Side-chain replacements in a nanobody against a DUF6794 protein

The target was a DUF6794 domain-containing protein from Bacteroidota, possibly a single domain of it.

Target sequence: MKIILILSAFFIVGQCFAQDPVSDEQSFEERYARNIKKSRINGVYIPKNLDEAMMEVEALSTEEALAKFKSGEEEIVAKRLHFGLGRWIIYNWNLYEGSRFSHYLKELGINHPDDQAKFVIVSLHRKLNNLPLEIDQQISEFQKAREKERLDKIKVIKEEKRIRQNEVP

Starting nanobody, numbered sequentially rather than by an antibody scheme: QVQLQESGGGLVQAGGSLRLSCAASGTISDFLTMGWYRQAPGKERELVAGIDDDGYTNYADSVKSRFTISRDNAKNTVYLQMNSLKPEDTAVYYCAALSPRYPFALYWGQGTQVTVSS

Structure prediction before any mutation:
Amino acid sequence: MKIILILSAFFIVGQCFAQDPVSDEQSFEERYARNIKKSRINGVYIPKNLDEAMMEVEALSTEEALAKFKSGEEEIVAKRLHFGLGRWIIYNWNLYEGSRFSHYLKELGINHPDDQAKFVIVSLHRKLNNLPLEIDQQISEFQKAREKERLDKIKVIKEEKRIRQNEVP
Amino acid sequence: QVQLQESGGGLVQAGGSLRLSCAASGTISDFLTMGWYRQAPGKERELVAGIDDDGYTNYADSVKSRFTISRDNAKNTVYLQMNSLKPEDTAVYYCAALSPRYPFALYWGQGTQVTVSS
Repeated sequence: MKIILILSAFFIVGQCFAQDPVSDEQSFEERYARNIKKSRINGVYIPKNLDEAMMEVEALSTEEALAKFKSGEEEIVAKRLHFGLGRWIIYNWNLYEGSRFSHYLKELGINHPDDQAKFVIVSLHRKLNNLPLEIDQQISEFQKAREKERLDKIKVIKEEKRIRQNEVP
Repeated sequence: QVQLQESGGGLVQAGGSLRLSCAASGTISDFLTMGWYRQAPGKERELVAGIDDDGYTNYADSVKSRFTISRDNAKNTVYLQMNSLKPEDTAVYYCAALSPRYPFALYWGQGTQVTVSS
């Protein structure tokens, strides 16, 4: 009679290892690799590029909604819709977990899901207003803003460390 | 149909606090995001704070560290704790909820007035 001896754990290691941090990261990479090949995720069509993304938003929207969107100032609309259209884009096109659209955007150099959503919003707004998309400039602005954010975080950490060193005898 | 019922607005002195609540009712209960917008006289409506169904938050720069958004998914209710209020925070505050169904499917409350006296 086997009494809970860990010899069955050898099989458990092969089958029950899903909670290991390495196993979780490997599982994410496997899901990502599958997701970027799919044209649909959870029944939702996933655009393959920016043009398709803009067409999909237009096709799914009423003329009234598009007219209101078009008529606003770009910066105001982008900020206003961050927690509206922006979240819709992230959710429906699986930008956190990965999709062929998030992969396309990462290849352009847009890595943060919030920037990926803003890229679609700003590009669609420019398209509807017959303005140039200026894709390279948009990408450069996203990258600069993320680098500035990174550098600002480093300054805060260094200042907190400096203050802490000065407080203690 | 969806109805958003705001409460908690009013008049408060600068430096004071208010807590806004918004309960969603109706046939839709799977909102992706809920949040608060505000509109001061002569200004465009702007996002104040938003929260998605798994707790991810975003705040306008002007309210960071002073305002806290929270959400009770079981009650479909969103809250805005507003501390250190300034006269510049005077506005009509609108609850908003986003359905995942369509790109612009935002539902709006009727608004609640917040007035901060100096």

All structures here were computed, and every effect on binding is a prediction from how a model judged the interface, not a measurement.

The first design changed the binder's isoleucine 51 to leucine, in CDR2, and ranked about level with the starting nanobody. Both side chains only grazed the target's Phe83, so exchanging these isomers probably mattered little. The starting nanobody remained the reference, the best design so far, on which each new replacement was made.

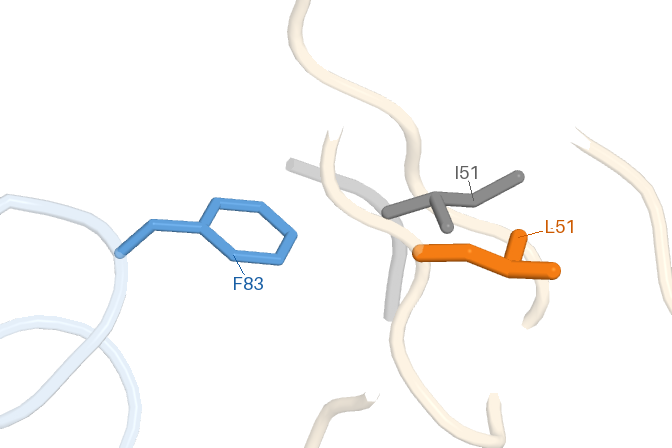
Isoleucine 51 to leucine beside target Phe83, with the old side chain in gray, the new one in orange and the target's residues in blue. Only one of the repeated predictions is pictured each time, with dashes for its possible hydrogen bonds; the text follows the consensus of the predictions, so the two can differ.

Changing proline 103 to leucine, in CDR3, ranked far worse. The proline had rested against Val57, Leu60 and Trp88, a hydrophobic patch on the target's helices. The variant could not be placed reliably on the target, so there were no new contacts to interpret. Leucine suits such a patch chemically, but it is larger than proline and may not have fitted with the rest of the loop as it stood.

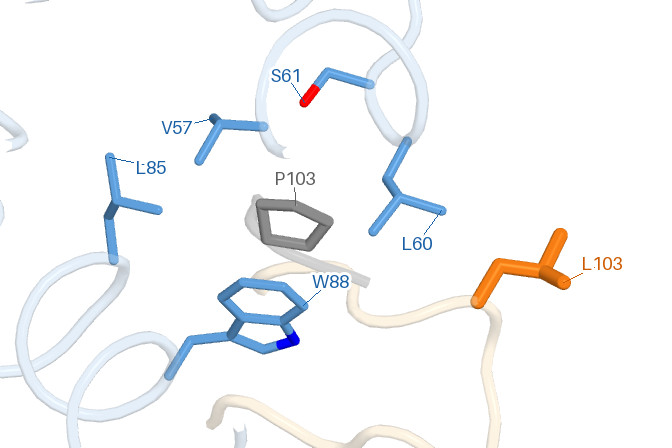
Proline 103 to leucine, with the variant overlaid on the earlier design's pose, near target Val57, Leu60, Ser61, Leu85 and Trp88.

The design with leucine 98 to phenylalanine, also in CDR3, came out ahead in the prediction. The leucine had touched the target's Gly84 and Trp88. The phenylalanine lay against Gly84, while the binder's Pro100 lost a backbone hydrogen bond to target Asn92. These contacts alone did not explain the gain, though glycine leaves a stretch of backbone exposed that a flat ring may cover well. This design became the reference.

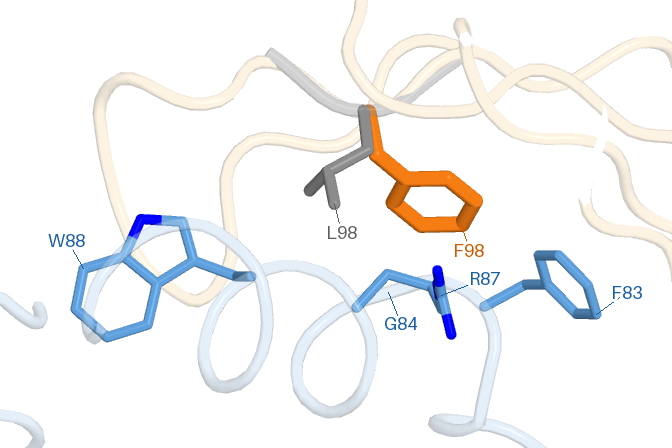
Leucine 98 to phenylalanine, shown with target Phe83, Gly84, Arg87 and Trp88.

Tyrosine 102 to isoleucine, further along CDR3, ranked worse. Either residue made only glancing contact with the target's Leu60 and Trp88. Elsewhere, the binder's Pro100 regained its bond to target Asn92 and its Phe104 reached target Leu81, while its Thr33 lost touch with target Arg87. The mixed changes gave no clear cause, and the tyrosine stayed.

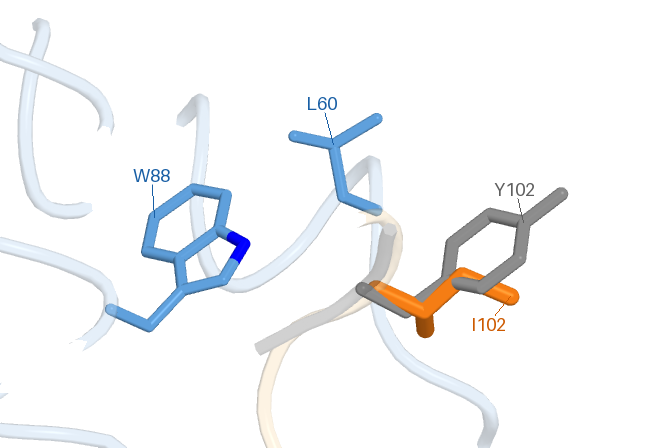
Tyrosine 102 to isoleucine next to target Leu60 and Trp88.

With aspartate 54 to asparagine, in CDR2, the design ranked better. The aspartate had made no consistent contact with the target, and the asparagine just brushed the target's Tyr91. An amide has nearly the shape of a carboxylate but is neutral and can donate hydrogen bonds, so it may have been easier to accommodate at the rim of the interface. The new reference carried both Asn54 and Phe98.

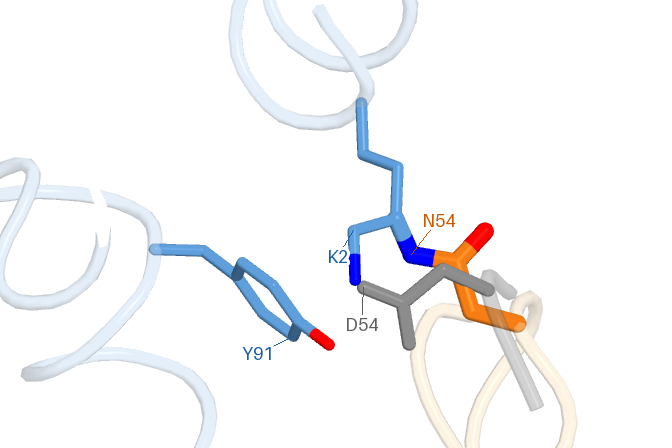
Aspartate 54 to asparagine, shown with target Lys2 and Tyr91.

In CDR1, leucine 32 to isoleucine came out behind. The leucine had lain against the target's Arg87 and Tyr91, and the isoleucine added Trp88. However, the neighboring binder residue Thr33 lost its hydrogen bond to the backbone of target Phe83, and the framework's Glu44 lost contact with target Ile76. Isoleucine branches close to the backbone and may have nudged the loop, costing more than the added contact returned.

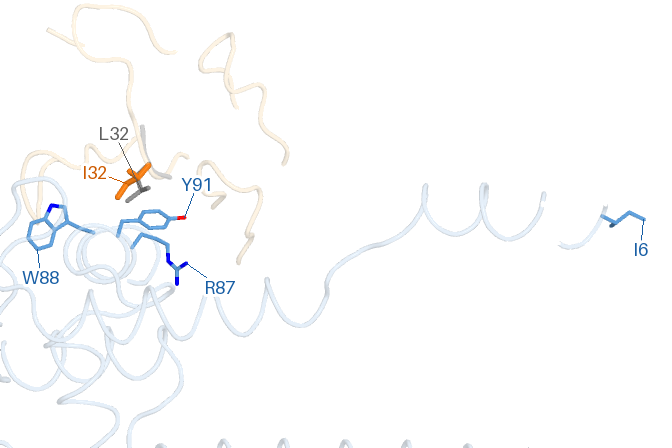
Leucine 32 to isoleucine among target Ile6, Arg87, Trp88 and Tyr91.

Replacing phenylalanine 98 with methionine ranked worse. In the current reference the ring touched both Gly84 and Trp88 of the target, and the methionine did the same. With the partners unchanged, the difference may have lain in shape, since a flexible chain offers less flat surface than a ring and gives up more freedom on binding.

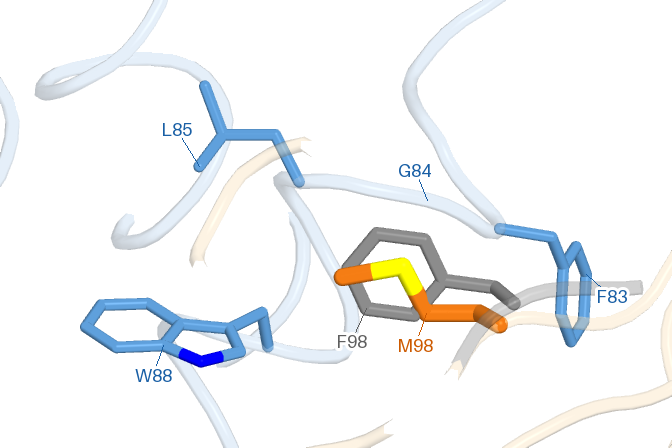
Phenylalanine 98 to methionine near target Phe83, Gly84, Leu85 and Trp88.

The prediction put tyrosine 56 to lysine, in CDR2, behind the reference. The tyrosine had hydrogen-bonded to the target's His82 and Asp114 and leaned on its Phe83 and Arg87. The lysine traded these for a hydrogen bond to target Tyr96 and brought a positive charge close to Arg87. The binder's Thr33 also lost contact with that arginine, although its Pro100 recovered the bond to target Asn92. Lost ring contacts and charge repulsion probably both contributed.

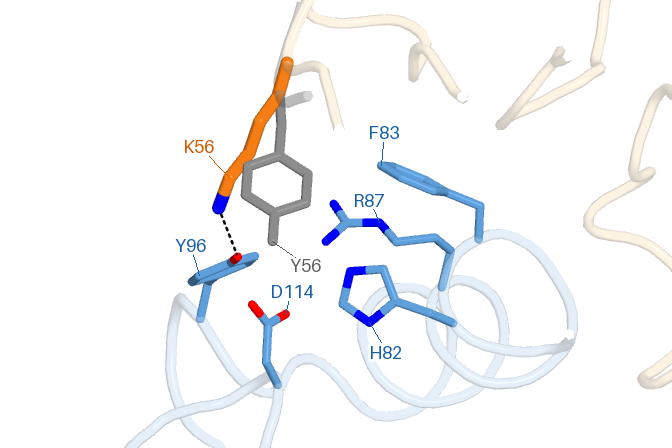
Tyrosine 56 to lysine, shown with target His82, Phe83, Arg87, Tyr96 and Asp114.

Phenylalanine 98 to tyrosine ranked worse. The new ring kept the target's Gly84 and Trp88 and also reached Leu85, but the binder's Tyr56 lost its contact with target Phe83 and its hydrogen bond to Asp114. The added hydroxyl had no evident hydrogen-bond partner, and accommodating it in largely nonpolar surroundings may have shifted the binder.

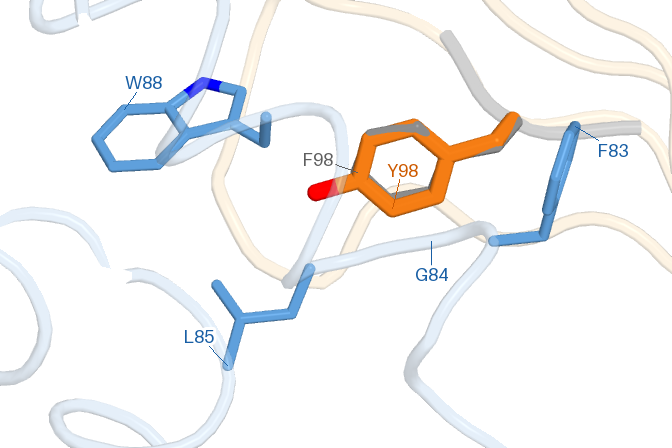
Phenylalanine 98 to tyrosine near target Phe83, Gly84, Leu85 and Trp88.

A design with tyrosine 56 to glutamate came out behind. The glutamate only skimmed the target's Phe83 and Tyr96, without the tyrosine's hydrogen bonds or a salt bridge to Arg87, and the binder's Glu44 lost contact with target Ile76. Since both charges had now fared worse here, the missing aromatic side chain was a likelier common cause than repulsion.

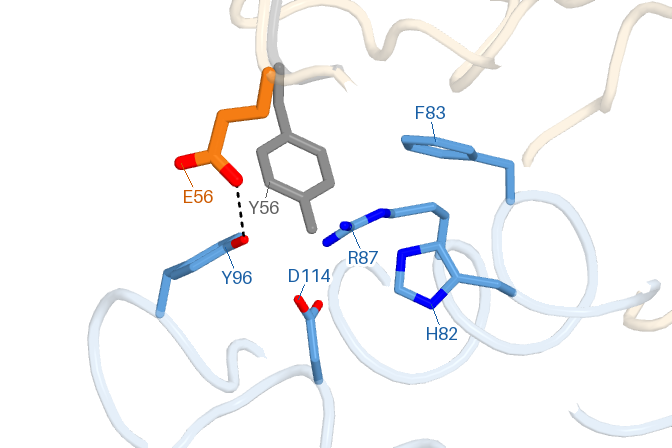
Tyrosine 56 to glutamate, shown with target His82, Phe83, Arg87, Tyr96 and Asp114.

Arginine 101 to glycine and proline 103 to isoleucine, made together in CDR3, ranked far worse. The arginine had grazed the target's Trp88, and the glycine made no lasting contact. The isoleucine kept target Val57 and Leu60 but exchanged Trp88 for Leu85. The binder's Leu32, Phe98 and Phe104 gained hydrophobic contacts, while its Glu44 lost a salt bridge to target Arg80, its Tyr56 the bond to Asp114, and its Asn58 close contact with His82. Adding glycine while removing proline may have loosened the loop, but the two effects could not be separated.

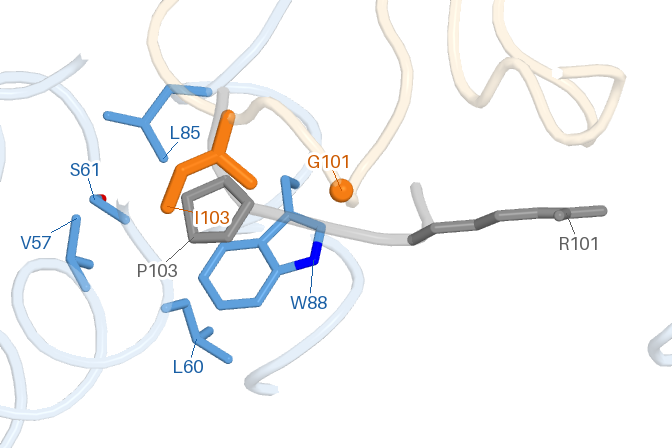
Arginine 101 to glycine and proline 103 to isoleucine, with target Val57, Leu60, Ser61, Leu85 and Trp88.

Phenylalanine 98 to tryptophan ranked worse. The larger ring system stayed on the target's Gly84 but no longer rested against Trp88. The binder's Glu44 lost its salt bridge to target Arg80, while its Pro100 regained the bond to Asn92. Taken with the leucine, methionine and tyrosine results, this suggested a site suited to a flat, nonpolar ring no larger than phenylalanine's.

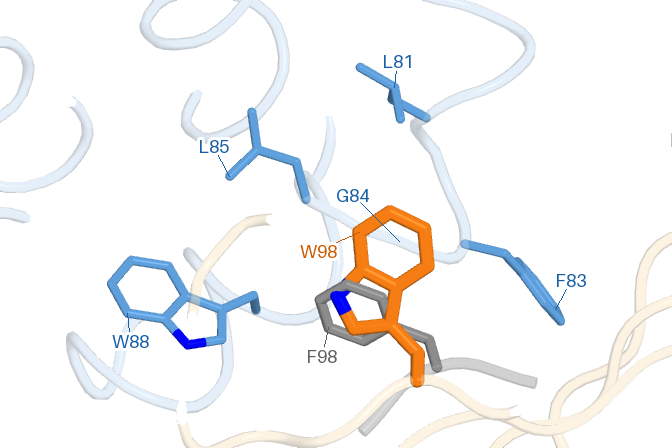
Phenylalanine 98 to tryptophan near target Leu81, Phe83, Gly84, Leu85 and Trp88.

The CDR1 pair of leucine 32 to methionine and threonine 33 to phenylalanine came out far behind. The methionine kept the leucine's contacts with target Arg87 and Tyr91. The phenylalanine still touched target Phe83, but lacked the threonine's hydrogen bond to that residue's backbone and its contact with Arg87. The binder's Asn58 also came away from target His82, losing a hydrogen bond, though its Phe104 gained Val57. A bulky ring in place of a small polar residue was a plausible cause, but neither replacement was tested alone.

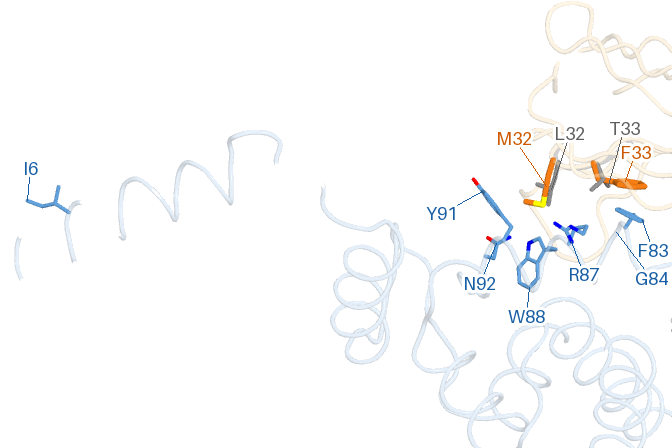
Leucine 32 to methionine and threonine 33 to phenylalanine, with target Ile6, Phe83, Gly84, Arg87, Trp88, Tyr91 and Asn92.

The CDR3 pair of proline 103 to leucine and phenylalanine 104 to leucine ranked far better and became the reference. Leu103 kept the proline's contacts with target Val57, Leu60 and Trp88 and added Leu85. Leu104 kept the phenylalanine's contacts with target Ser61, Ala65 and Phe69, but exchanged Leu85 for Leu66. The binder's Leu32, Asn54 and Phe98 also settled against target Trp88, Tyr91 and Leu85, respectively. The prediction improved even though the binder's Glu44 lost its salt bridge to target Arg80, its Tyr56 the bond to Asp114, and its Asn58 close contact with His82.

Leucine at 103 had ranked far worse on its own, in the starting nanobody. One inference was that the two positions shared a limited space around target Leu85, so that shrinking 104 made room for enlarging 103. The replacement at 104 was never tried alone, however, so the gain could be credited only to the pair.

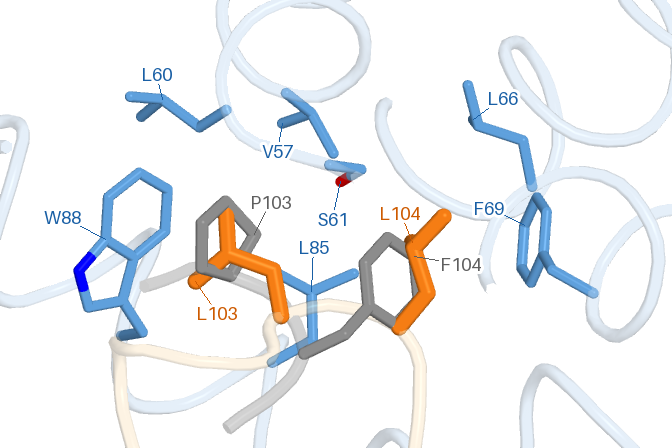
Proline 103 to leucine and phenylalanine 104 to leucine, with target Val57, Leu60, Ser61, Leu66, Phe69, Leu85 and Trp88.

Changing the new leucine 104 to isoleucine ranked far worse. The isoleucine kept the target's Ser61, Ala65 and Phe69 but, like the earlier phenylalanine, touched Leu85 instead of Leu66. The binder's Asn54 lost a hydrogen bond it had been making to target Tyr91, while its Leu106 gained contact with Leu81. The isomers are similarly hydrophobic, so shape probably decided the result, perhaps through crowding beside the binder's Leu103.

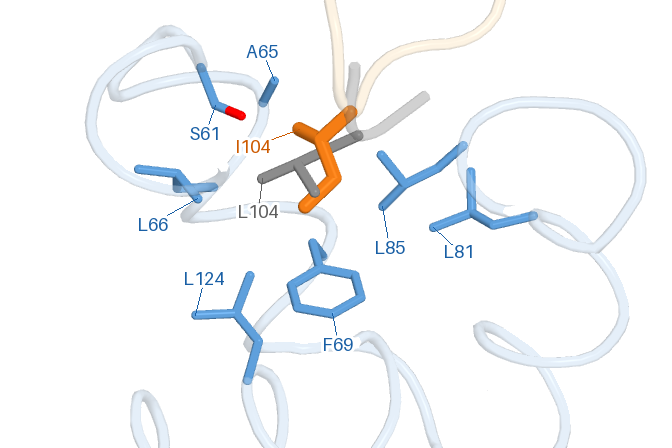
Leucine 104 to isoleucine among target Ser61, Ala65, Leu66, Phe69, Leu81, Leu85 and Leu124.

Tyrosine 56 to lysine, now made on the reference with Leu103 and Leu104, came out far behind. The tyrosine had rested on the target's Phe83 and Arg87, whereas the lysine kept only Arg87, setting like charges side by side. The binder's Asn54 lost its hold on target Tyr91, and its Asn58 lost the hydrogen bond to His82. Even without its bond to target Asp114, the tyrosine seemed to support this whole stretch of CDR2.

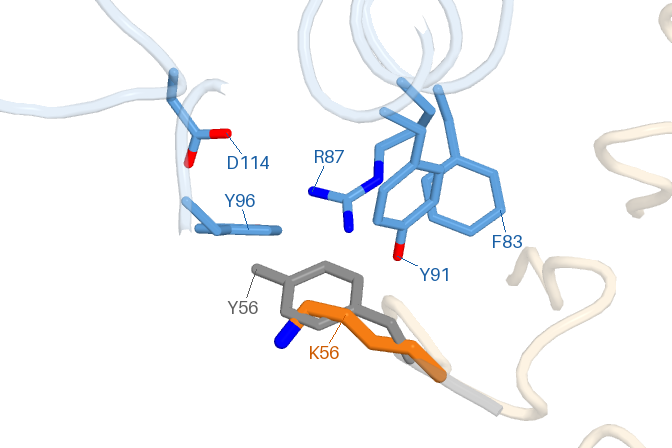
Tyrosine 56 to lysine, shown with target Phe83, Arg87, Tyr91, Tyr96 and Asp114.

Phenylalanine 98 to lysine with leucine 106 to tryptophan, both in CDR3, ranked far worse. The phenylalanine had covered the target's Gly84, Leu85 and Trp88, and the leucine had lightly touched its Arg80. The prediction gave no dependable placement for this variant. Burying a charge at 98 would probably be costly, but the bulky tryptophan could also have contributed.

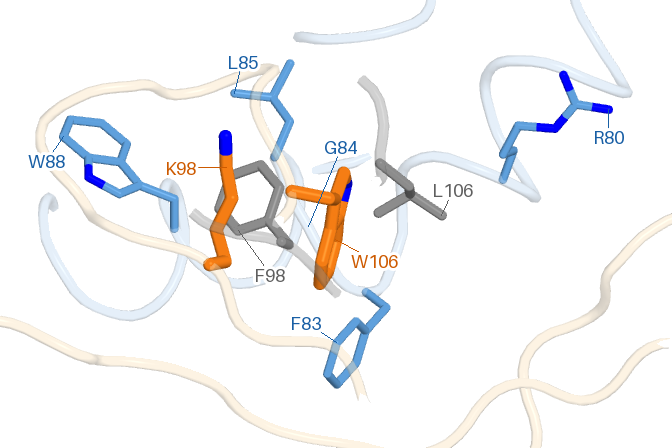
Phenylalanine 98 to lysine and leucine 106 to tryptophan, with target Arg80, Phe83, Gly84, Leu85 and Trp88.

The best design overall carried aspartate 54 to asparagine, leucine 98 to phenylalanine, proline 103 to leucine and phenylalanine 104 to leucine. It ranked far better than the starting nanobody, and its interface was predicted with confidence.

Final sequence: QVQLQESGGGLVQAGGSLRLSCAASGTISDFLTMGWYRQAPGKERELVAGIDDNGYTNYADSVKSRFTISRDNAKNTVYLQMNSLKPEDTAVYYCAAFSPRYLLALYWGQGTQVTVSS

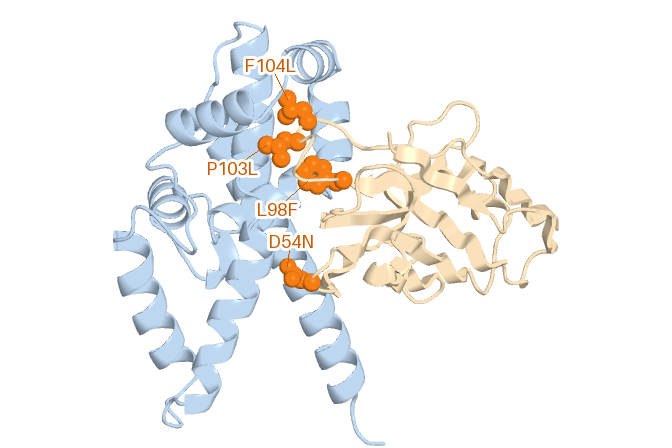
The whole final complex, with the target in pale blue, the binder in pale orange and the side chains that differ from the start as orange spheres.

On the target's hydrophobic surface, the predictions favored closely fitted nonpolar side chains from CDR3. These were phenylalanine at 98 over target Gly84, Leu85 and Trp88, leucine at 103 against Val57, Leu60, Leu85 and Trp88, and leucine at 104 against Ser61, Ala65, Leu66 and Phe69, with the two leucines introduced together. Beside them, tyrosine was preferred to isoleucine at 102.

Around the target's His82, Phe83, Arg87 and Tyr91, the predictions favored a mix of ring contacts and hydrogen bonds. The binder's Leu32 and Tyr56 supplied surface contact, its Thr33 bonded to the Phe83 backbone, and its neutral Asn54 bonded to Tyr91. In the final model the binder's Asp52 also formed a salt bridge with target Arg87, its Asn58 bonded to His82, its Tyr37 bonded to the Arg80 backbone and its Leu47 lay against Phe83, though these positions were never varied.

The predictions disfavored either charge at 56, isoleucine at 32 or 104, and a more flexible, more polar or larger substitute for phenylalanine at 98. They also went against enlarging 103 while phenylalanine remained at 104. Throughout, an added contact was no guarantee of a better rank, and what appeared to matter was how well each side chain fitted with its neighbors.